# Mutating a minibinder against purine nucleoside phosphoramidase

Target, purine nucleoside phosphoramidase: MAGEAQDDCLFCKIVAGTIPATIVRETDTTVAFRDINPQAPTHILVIPKAHYKNAAVLGAEAPQLAADVLAETQAVADEEKLESYRTVFNTGSGAGQTVWHAHAHVLGGRGMQWPPG

Starting binder: SNYMKEMFNLLLSQPGYTEKEKEELEKTFKKLSKQAYEALEENGETDENLSSEAMTAIPLIIMAMEAKMKEMKKKRKKKKKKQ

A model of the two together, with the target as the first chain:
């Protein structure tokens, strides 16, 4: 079923509270938590509570929830006092996606460079 | 990744789990790690060249297994108490 929690999904377990995480913000529809392997002084993951495998599927099947995720990236940046940040969605294993639950990386607190990877 | 398998094997070597409990833990580990292993293989990732997302996912898998093991201990204590 679309959006249902998956018992084989690590981020669904974070949403459920069965795996601990450092929660930064939580809304009715989203959770934001710190990446345990940070790549910038601020590295926070913003996820929908509902399970969709990537951001493209999220946008196609639950467009308001996708907008909620994007809005929460700004809210996270505000709380972290970031004047600028980079938002990254990795799609597919070739882009490094390893957890198949849509998530936005919020990266800030340093200059962001090119190339991006 | 050998690293993730080695860490799970270390957890499973702890004493005090029945064969049925070990089978359940192995099944859970296979389920939780399947997507990560497939992603690593497709991207050609090795223990020396893991992506940032893989470096986040692996410890989360191990933490999930630790949580499952703790849950099994709680169930065992409740069962003993009812005797």
């Amino acid at each position: 079923m679309a959006g249902e929690a998956q018992d084989d999904c690590l981020f669904c377990k974070i949403v459920a509270g069965t795996i601990p995480a450092t929660i930064v913000r939580e809304t009715d529809t989203t959770v934001a938590f710190r990446d345990i392997n940070p790549q910038a002084p601020t590295h926070i993951l913003v996820i929908p509570k509902a399970h969709y495998k990537n951001a493209a599927v999220l946008g196609a099947e639950a467009p308001q929830l996708a907008a909620d995720v994007l809005a929460e990236t700004q809210a996270v940046a505000d709380e972290e006092k970031l004047e600028s940040y980079r938002t990254v969605f990795n799609t597919g294993s070739g882009a490094g996606q390893t957890v198949w639950h849509a998530h936005a990386h919020v990266l800030g607190g340093r200059g962001m460079q090119w190339p991006p990877g | 990744s050998n690293y993730m398998k080695e860490m799970f094997n270390l957890l499973l070597s702890q004493p005090g789990y029945t064969e049925k409990e070990k089978e359940e833990l192995e099944k859970t580990f296979k389920k939780l790690s399947k997507q990560a292993y497939e992603a690593l293989e497709e991207n050609g990732e090795t223990d020396e060249n893991l992506s940032s997302e893989a470096m986040t996912a692996i410890p989360l898998i191990i933490m999930a297994m630790e949580a499952k093991m703790k849950e099994m201990k709680k169930k065992r204590k409740k069962k003993k108490k009812k005797q």

All structures and binding changes described here were predicted computationally, not measured.

## A39S and E53S

The binder was altered by A39S and E53S, and its predicted grip loosened sharply. In the starting design, the first baseline, Glu53 on helix 3 hydrogen-bonded to target Asn90, His103, His105 and the Thr98 backbone. Binder Ala39 on helix 2 only grazed the target. The mutant could not be placed reliably, perhaps because serine is too short to reach the glutamate's partners.

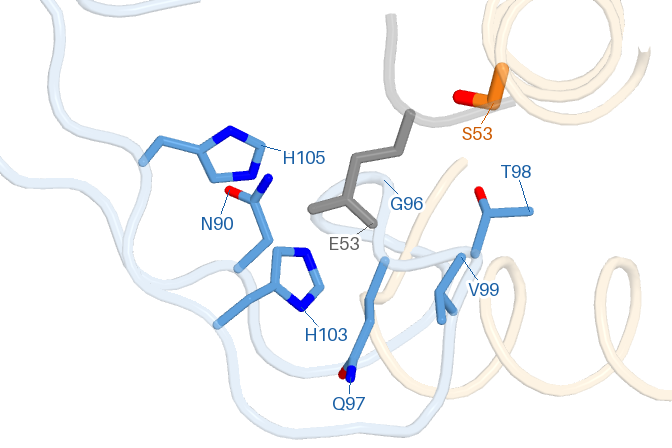
E53S overlaid on the baseline pose, with the old side chain gray, the new one orange and target residues, including Asn90, His103 and His105, blue. Throughout, dashed lines are the polar contacts of just the one model drawn; the discussion ignores those that don't recur across predictions.

## E42H, M55L and M63Y

For the E42H, M55L and M63Y mutant, expected binding was weaker than the baseline's. His42 on helix 2 still touched target Ser93 but lacked the glutamate's hydrogen bond. On helix 3, Leu55 kept the contact with target Asn37, and Tyr63 reached target Ile19 as well as Pro20. Binder Lys31 also lost its salt bridge to target Asp7, so polar losses may have outweighed the added packing.

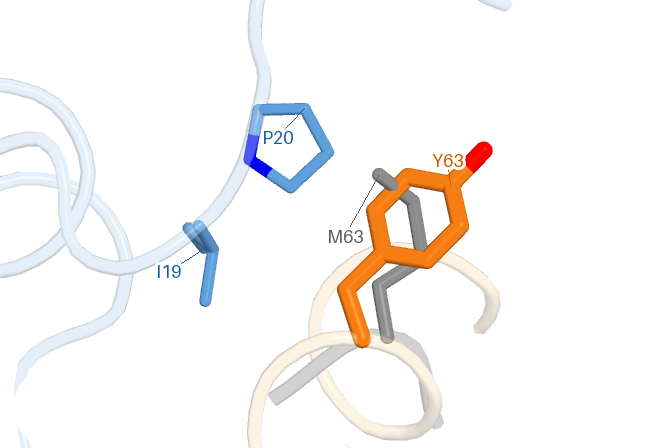
M63Y beside target Ile19 and Pro20.

## S52R, E53Q and L60P

With S52R, E53Q and L60P, predicted binding ended up far worse, and no dependable pose emerged. Binder Ser52 had rested against target Gln39, and Leu60 against a hydrophobic patch of target Leu10, Phe11, Ile14, Ile19 and Ile36. Proline could have distorted helix 3, while glutamine removed the charge at 53 and arginine added bulk next door.

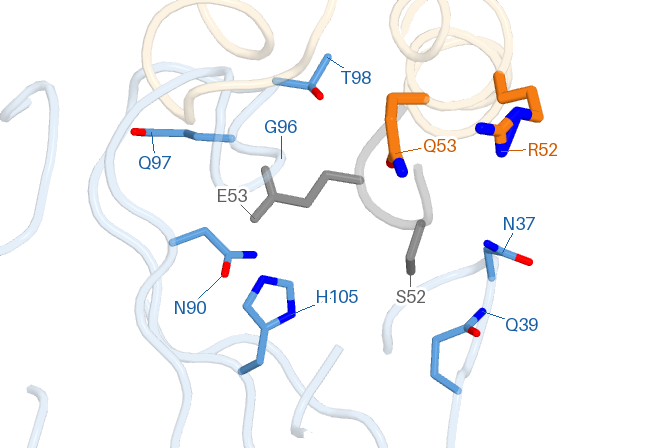
E53Q and S52R overlaid on the baseline pose, near target Asn37, Gln39, Asn90 and His105.

## M7E and K31M

M7E and K31M sent predicted binding up, and this mutant became the baseline. On helix 2, Met31 traded the lysine's salt bridge to target Asp7 for packing against Asp7, while staying against Asp8. Binder Glu53 gained packing against target Asn90. Position 7, on helix 1, had no lasting target contact before or after. These contacts did not reveal which mutation helped.

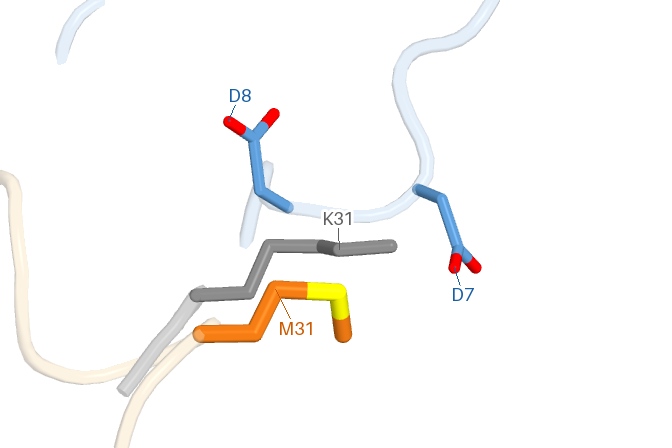
K31M beside target Asp7 and Asp8.

## E53Y and A57M

Introducing E53Y and A57M greatly loosened the modelled grip, leaving the binder's placement uncertain. Tyrosine put a large neutral ring where Glu53 had bonded to the target's histidines. Binder Ala57, one helical turn along, had sat against target Thr98, where methionine may not have had room.

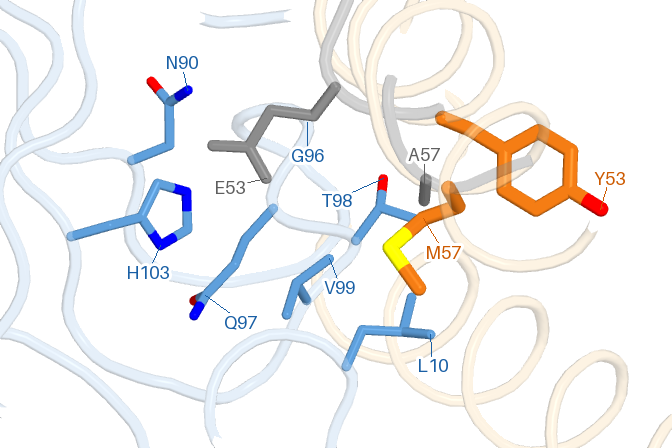
E53Y and A57M overlaid on the baseline pose, near target Leu10, Asn90, Thr98 and His103.

## E53T and A54L

The E53T and A54L mutant was expected to bind far more weakly than the baseline, and it gave no trustworthy pose. Threonine can hydrogen-bond but lacks glutamate's reach and charge. Leucine may also have crowded target Thr98, which binder Ala54 had only brushed.

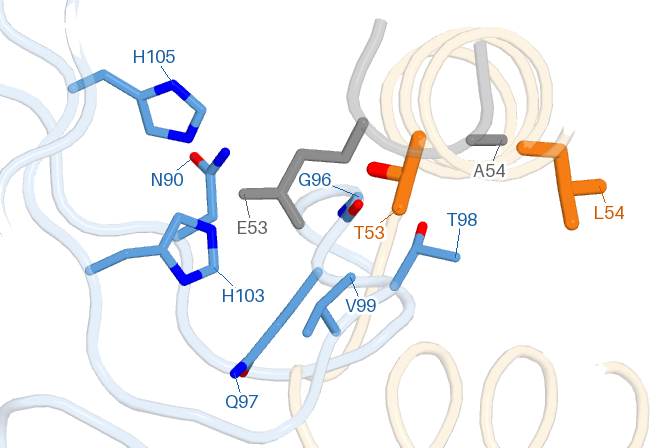
E53T and A54L overlaid on the baseline pose, near target Asn90, Thr98, His103 and His105.

## M31Y, S51Y and E53R

As for M31Y, S51Y and E53R, the binder was predicted to bind much worse, with no clear placement. Binder Met31 had lain against target Asp7 and Asp8, and Ser51, in a binder loop, had skimmed target Gly96 and Thr98. Both became bulky rings, while arginine reversed the charge at 53, plausibly disrupting its hydrogen bonds.

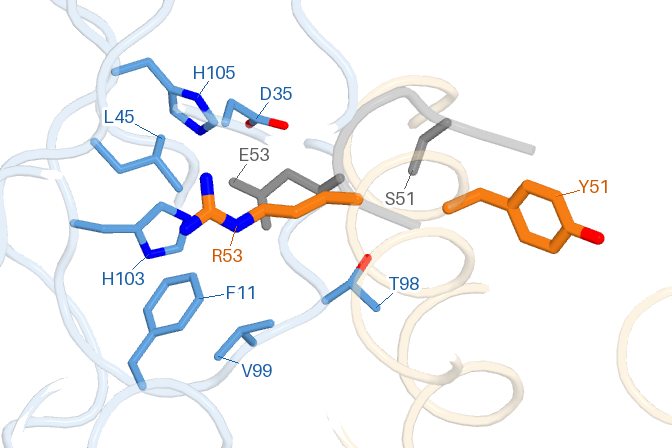
E53R and S51Y overlaid on the baseline pose, near target Asp35, Thr98, His103 and His105.

## L32Y and T56R

L32Y and T56R brought computed binding far below the baseline. Leu32 on helix 2 had leaned on target Asp8 and Lys13, and Thr56 on helix 3 had hydrogen-bonded to target Asp35. Arginine can pair with aspartate, but no reliable complex emerged. Either larger side chain may have been too big for its site.

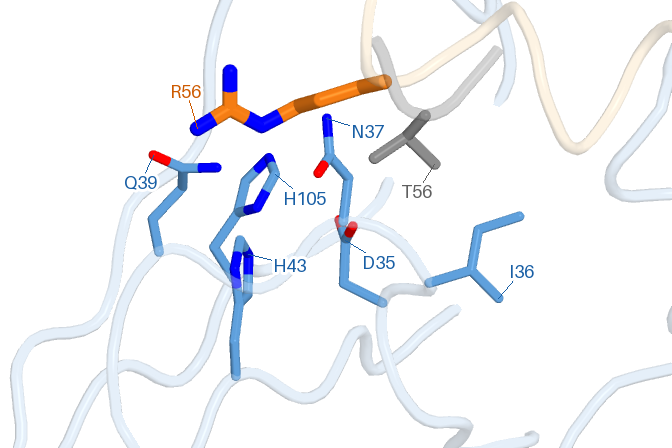
T56R near target Asp35, Asn37, His43 and His105.

## T28E, P59G and M63L

The binder was altered by T28E, P59G and M63L, which tightened its predicted grip and set a new baseline. On helix 2, Thr28 had made no persistent contact, whereas Glu28 formed a salt bridge with target Lys13. On helix 3, Gly59 and Leu63 kept only light contact where proline had met target Ile36 and methionine had met Ile19 and Pro20.

New hydrogen bonds joined binder Gln35 to target Asp8 and the binder's Ser52 backbone to target Asn37. Binder Glu53 shifted its packing from target Asn90 and the histidines to Thr98. The polar gains may have outweighed the lost packing, though no mutation was tested alone.

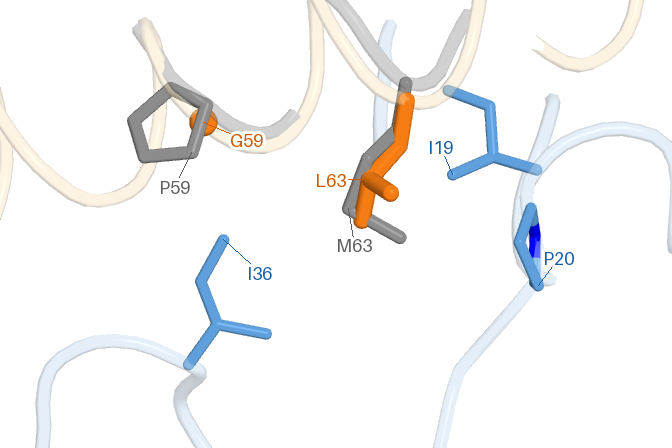
M63L and P59G beside target Ile19, Pro20 and Ile36.

## E28W, N43L and I61V

For E28W, N43L and I61V, expected binding was much weaker than the baseline's. Trp28 touched target Lys13 but could not form the salt bridge. Leu43 on helix 2 stayed against target Ser93, losing the asparagine's hydrogen bond to that backbone and its contact with Gly94. Val61 on helix 3 still met target Leu10. Exchanging polar bonds for simple contact probably contributed to the drop.

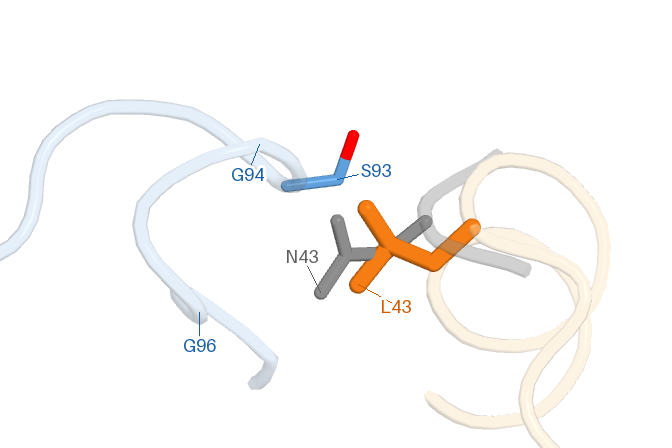
N43L beside target Ser93, Gly94 and Gly96.

## A54M and L63F

With A54M and L63F, modelled binding ended up worse. Both made fuller contact than before, Met54 with target Thr98 and Phe63 with target Ile36. However, binder Leu32 lost its packing and Gln35 its hydrogen bond to target Asp8, and binder Asn43 left target Gly94. Added bulk on helix 3 may have disturbed the seating of helix 2.

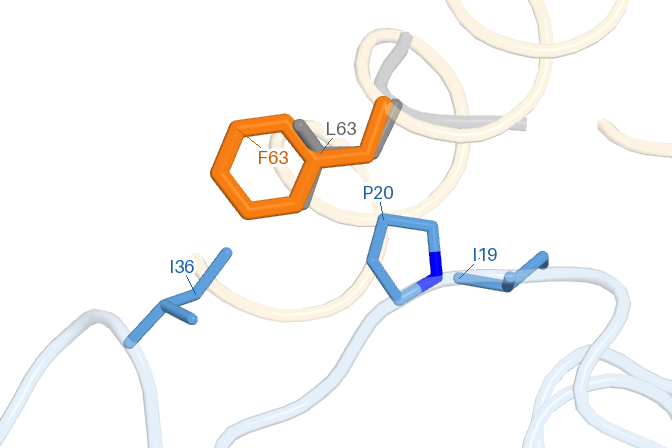
L63F beside target Ile19, Pro20 and Ile36.

## L32A and L60F

L32A and L60F moved predicted binding down from the baseline. Ala32 gave up the leucine's contacts with target Asp8 and Lys13 and only brushed Leu10. Phe60 stayed on the hydrophobic patch, gaining target Phe33 but losing Leu10. Thinner packing around the target's N-terminal region was a plausible cause.

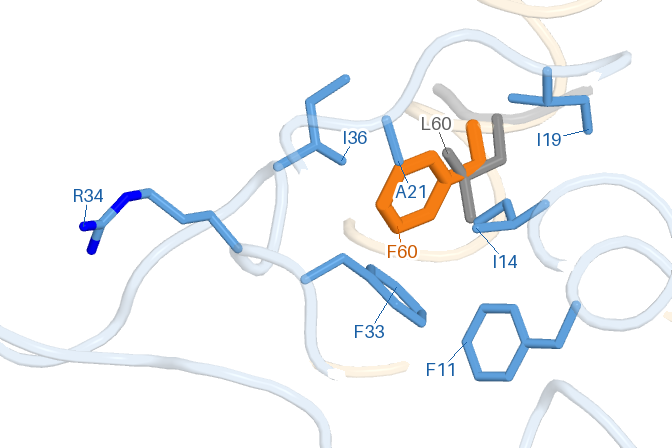
L60F among target Phe11, Ile14, Phe33 and Ile36.

## A54N, T56I and L60V

Introducing A54N, T56I and L60V severely loosened the computed grip, and the pose became unreliable. Isoleucine lacks the hydroxyl that suited binder Thr56 to target Asp35, and valine would reach less far than Leu60 into the hydrophobic patch. Asn54 added a larger, polar group near target Thr98. Any of these could have contributed.

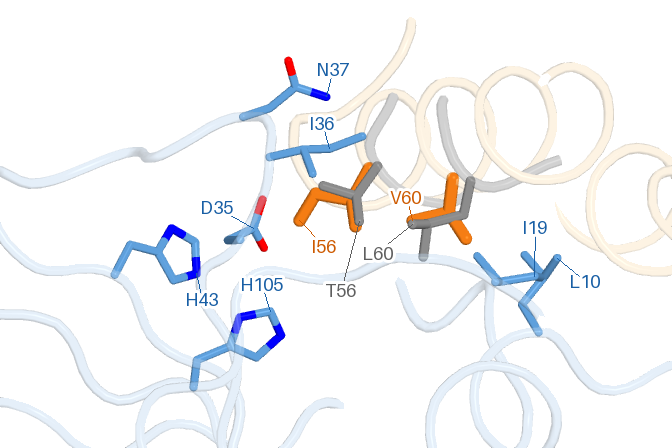
L60V and T56I near target Leu10, Ile19, Asp35 and Ile36.

## E28A, E53R and L60F

The E28A, E53R and L60F mutant was expected to bind far more weakly than the baseline. Ala28 lost the salt bridge to target Lys13. Arg53 touched target Gly96 and bonded to Thr98 through its own backbone, but the glutamate's hydrogen bonds to target Asn90, His103 and Val99 were gone. Phe60 kept the leucine's partners and added target Phe33, which suggested that the damage lay mainly in the lost glutamates.

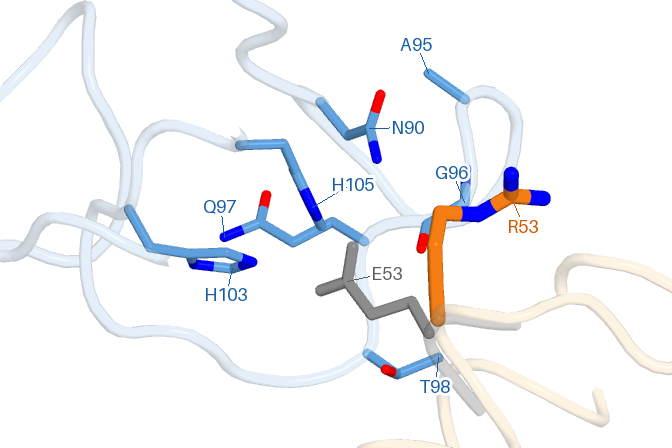
E53R among target Asn90, Gly96, Thr98, His103 and His105.

## M31V and A57K

As for M31V and A57K, predicted binding ended up much worse, without a credible pose. Valine shortened the side chain facing target Asp7 and Asp8, and it favors helices less than methionine does. Lysine put a long, charged chain where Ala57 had fitted against target Thr98. As with A57M, crowding was a possible cause.

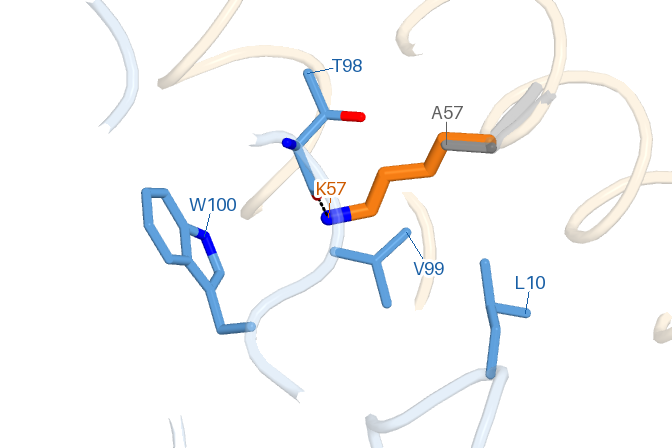
A57K near target Leu10, Thr98, Val99 and Trp100.

## M31L and L40M

M31L and L40M raised predicted binding above the baseline, and both were kept. Leu31 preserved the methionine's contacts with target Asp7 and Asp8, while position 40, also on helix 2, had no stable target contact in either form. Binder Leu32 gained contact with target Leu10, and the binder's Ala54 backbone hydrogen-bonded to target Thr98. The helices may have settled more favorably, but neither mutation could be credited alone.

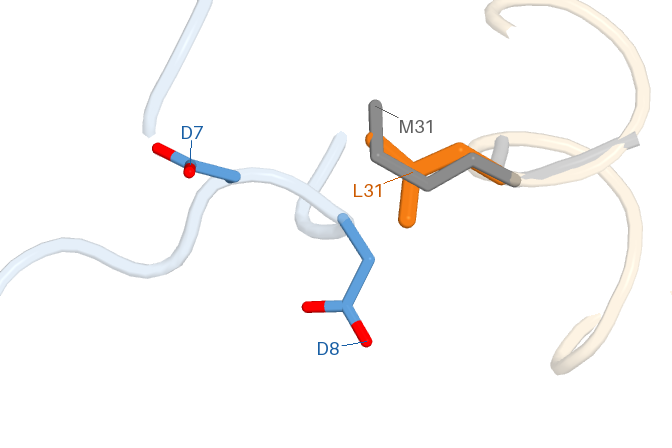
M31L beside target Asp7 and Asp8.

## The design with M7E, T28E, K31L, L40M, P59G and M63L

That mutant was the best overall, with a confidently modelled interface and far better predicted binding than the starting design.

Final binder: SNYMKEEFNLLLSQPGYTEKEKEELEKEFKLLSKQAYEAMEENGETDENLSSEAMTAIGLIILAMEAKMKEMKKKRKKKKKKQ

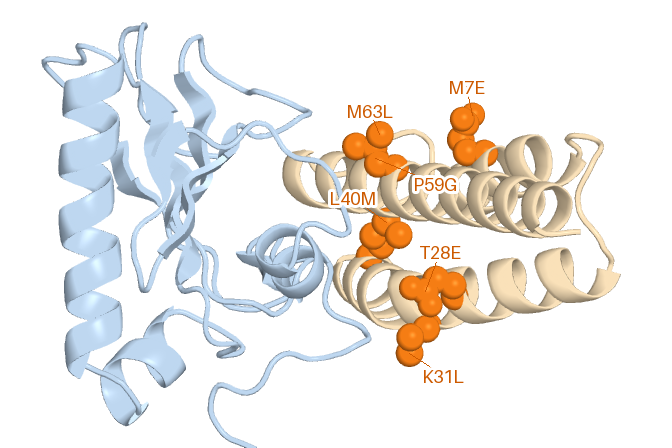
The whole final complex, with the target pale blue, the binder pale orange and side chains that differ from the start as orange spheres.

## What the target wants from a binder

On helix 3, the predictions favor glutamate at 53, reaching target Asn90, His103 and the backbone of Thr98 and Val99. Every mutant that replaced it fared far worse, although each carried other mutations too. They also favor a small hydroxyl side chain at 56 for target Asp35, alanines at 54 and 57 beside target Thr98, and leucine at 60 against target Leu10, Phe11, Ile14 and Ile36.

On helix 2, they favor glutamate at 28 opposite target Lys13, leucines at 31 and 32 along the target's N-terminal region, and hydrogen-bonding side chains at 35 for target Asp8 and at 42 and 43 for target Ser93.

Because the mutations came in groups, these preferences are inferences. Within that limit, the predictions argue against bulk at binder positions 54, 56 and 57, aromatic rings at 63, proline at 60, and giving up a hydrogen bond at 43, 53 or 56 for a larger or greasier side chain.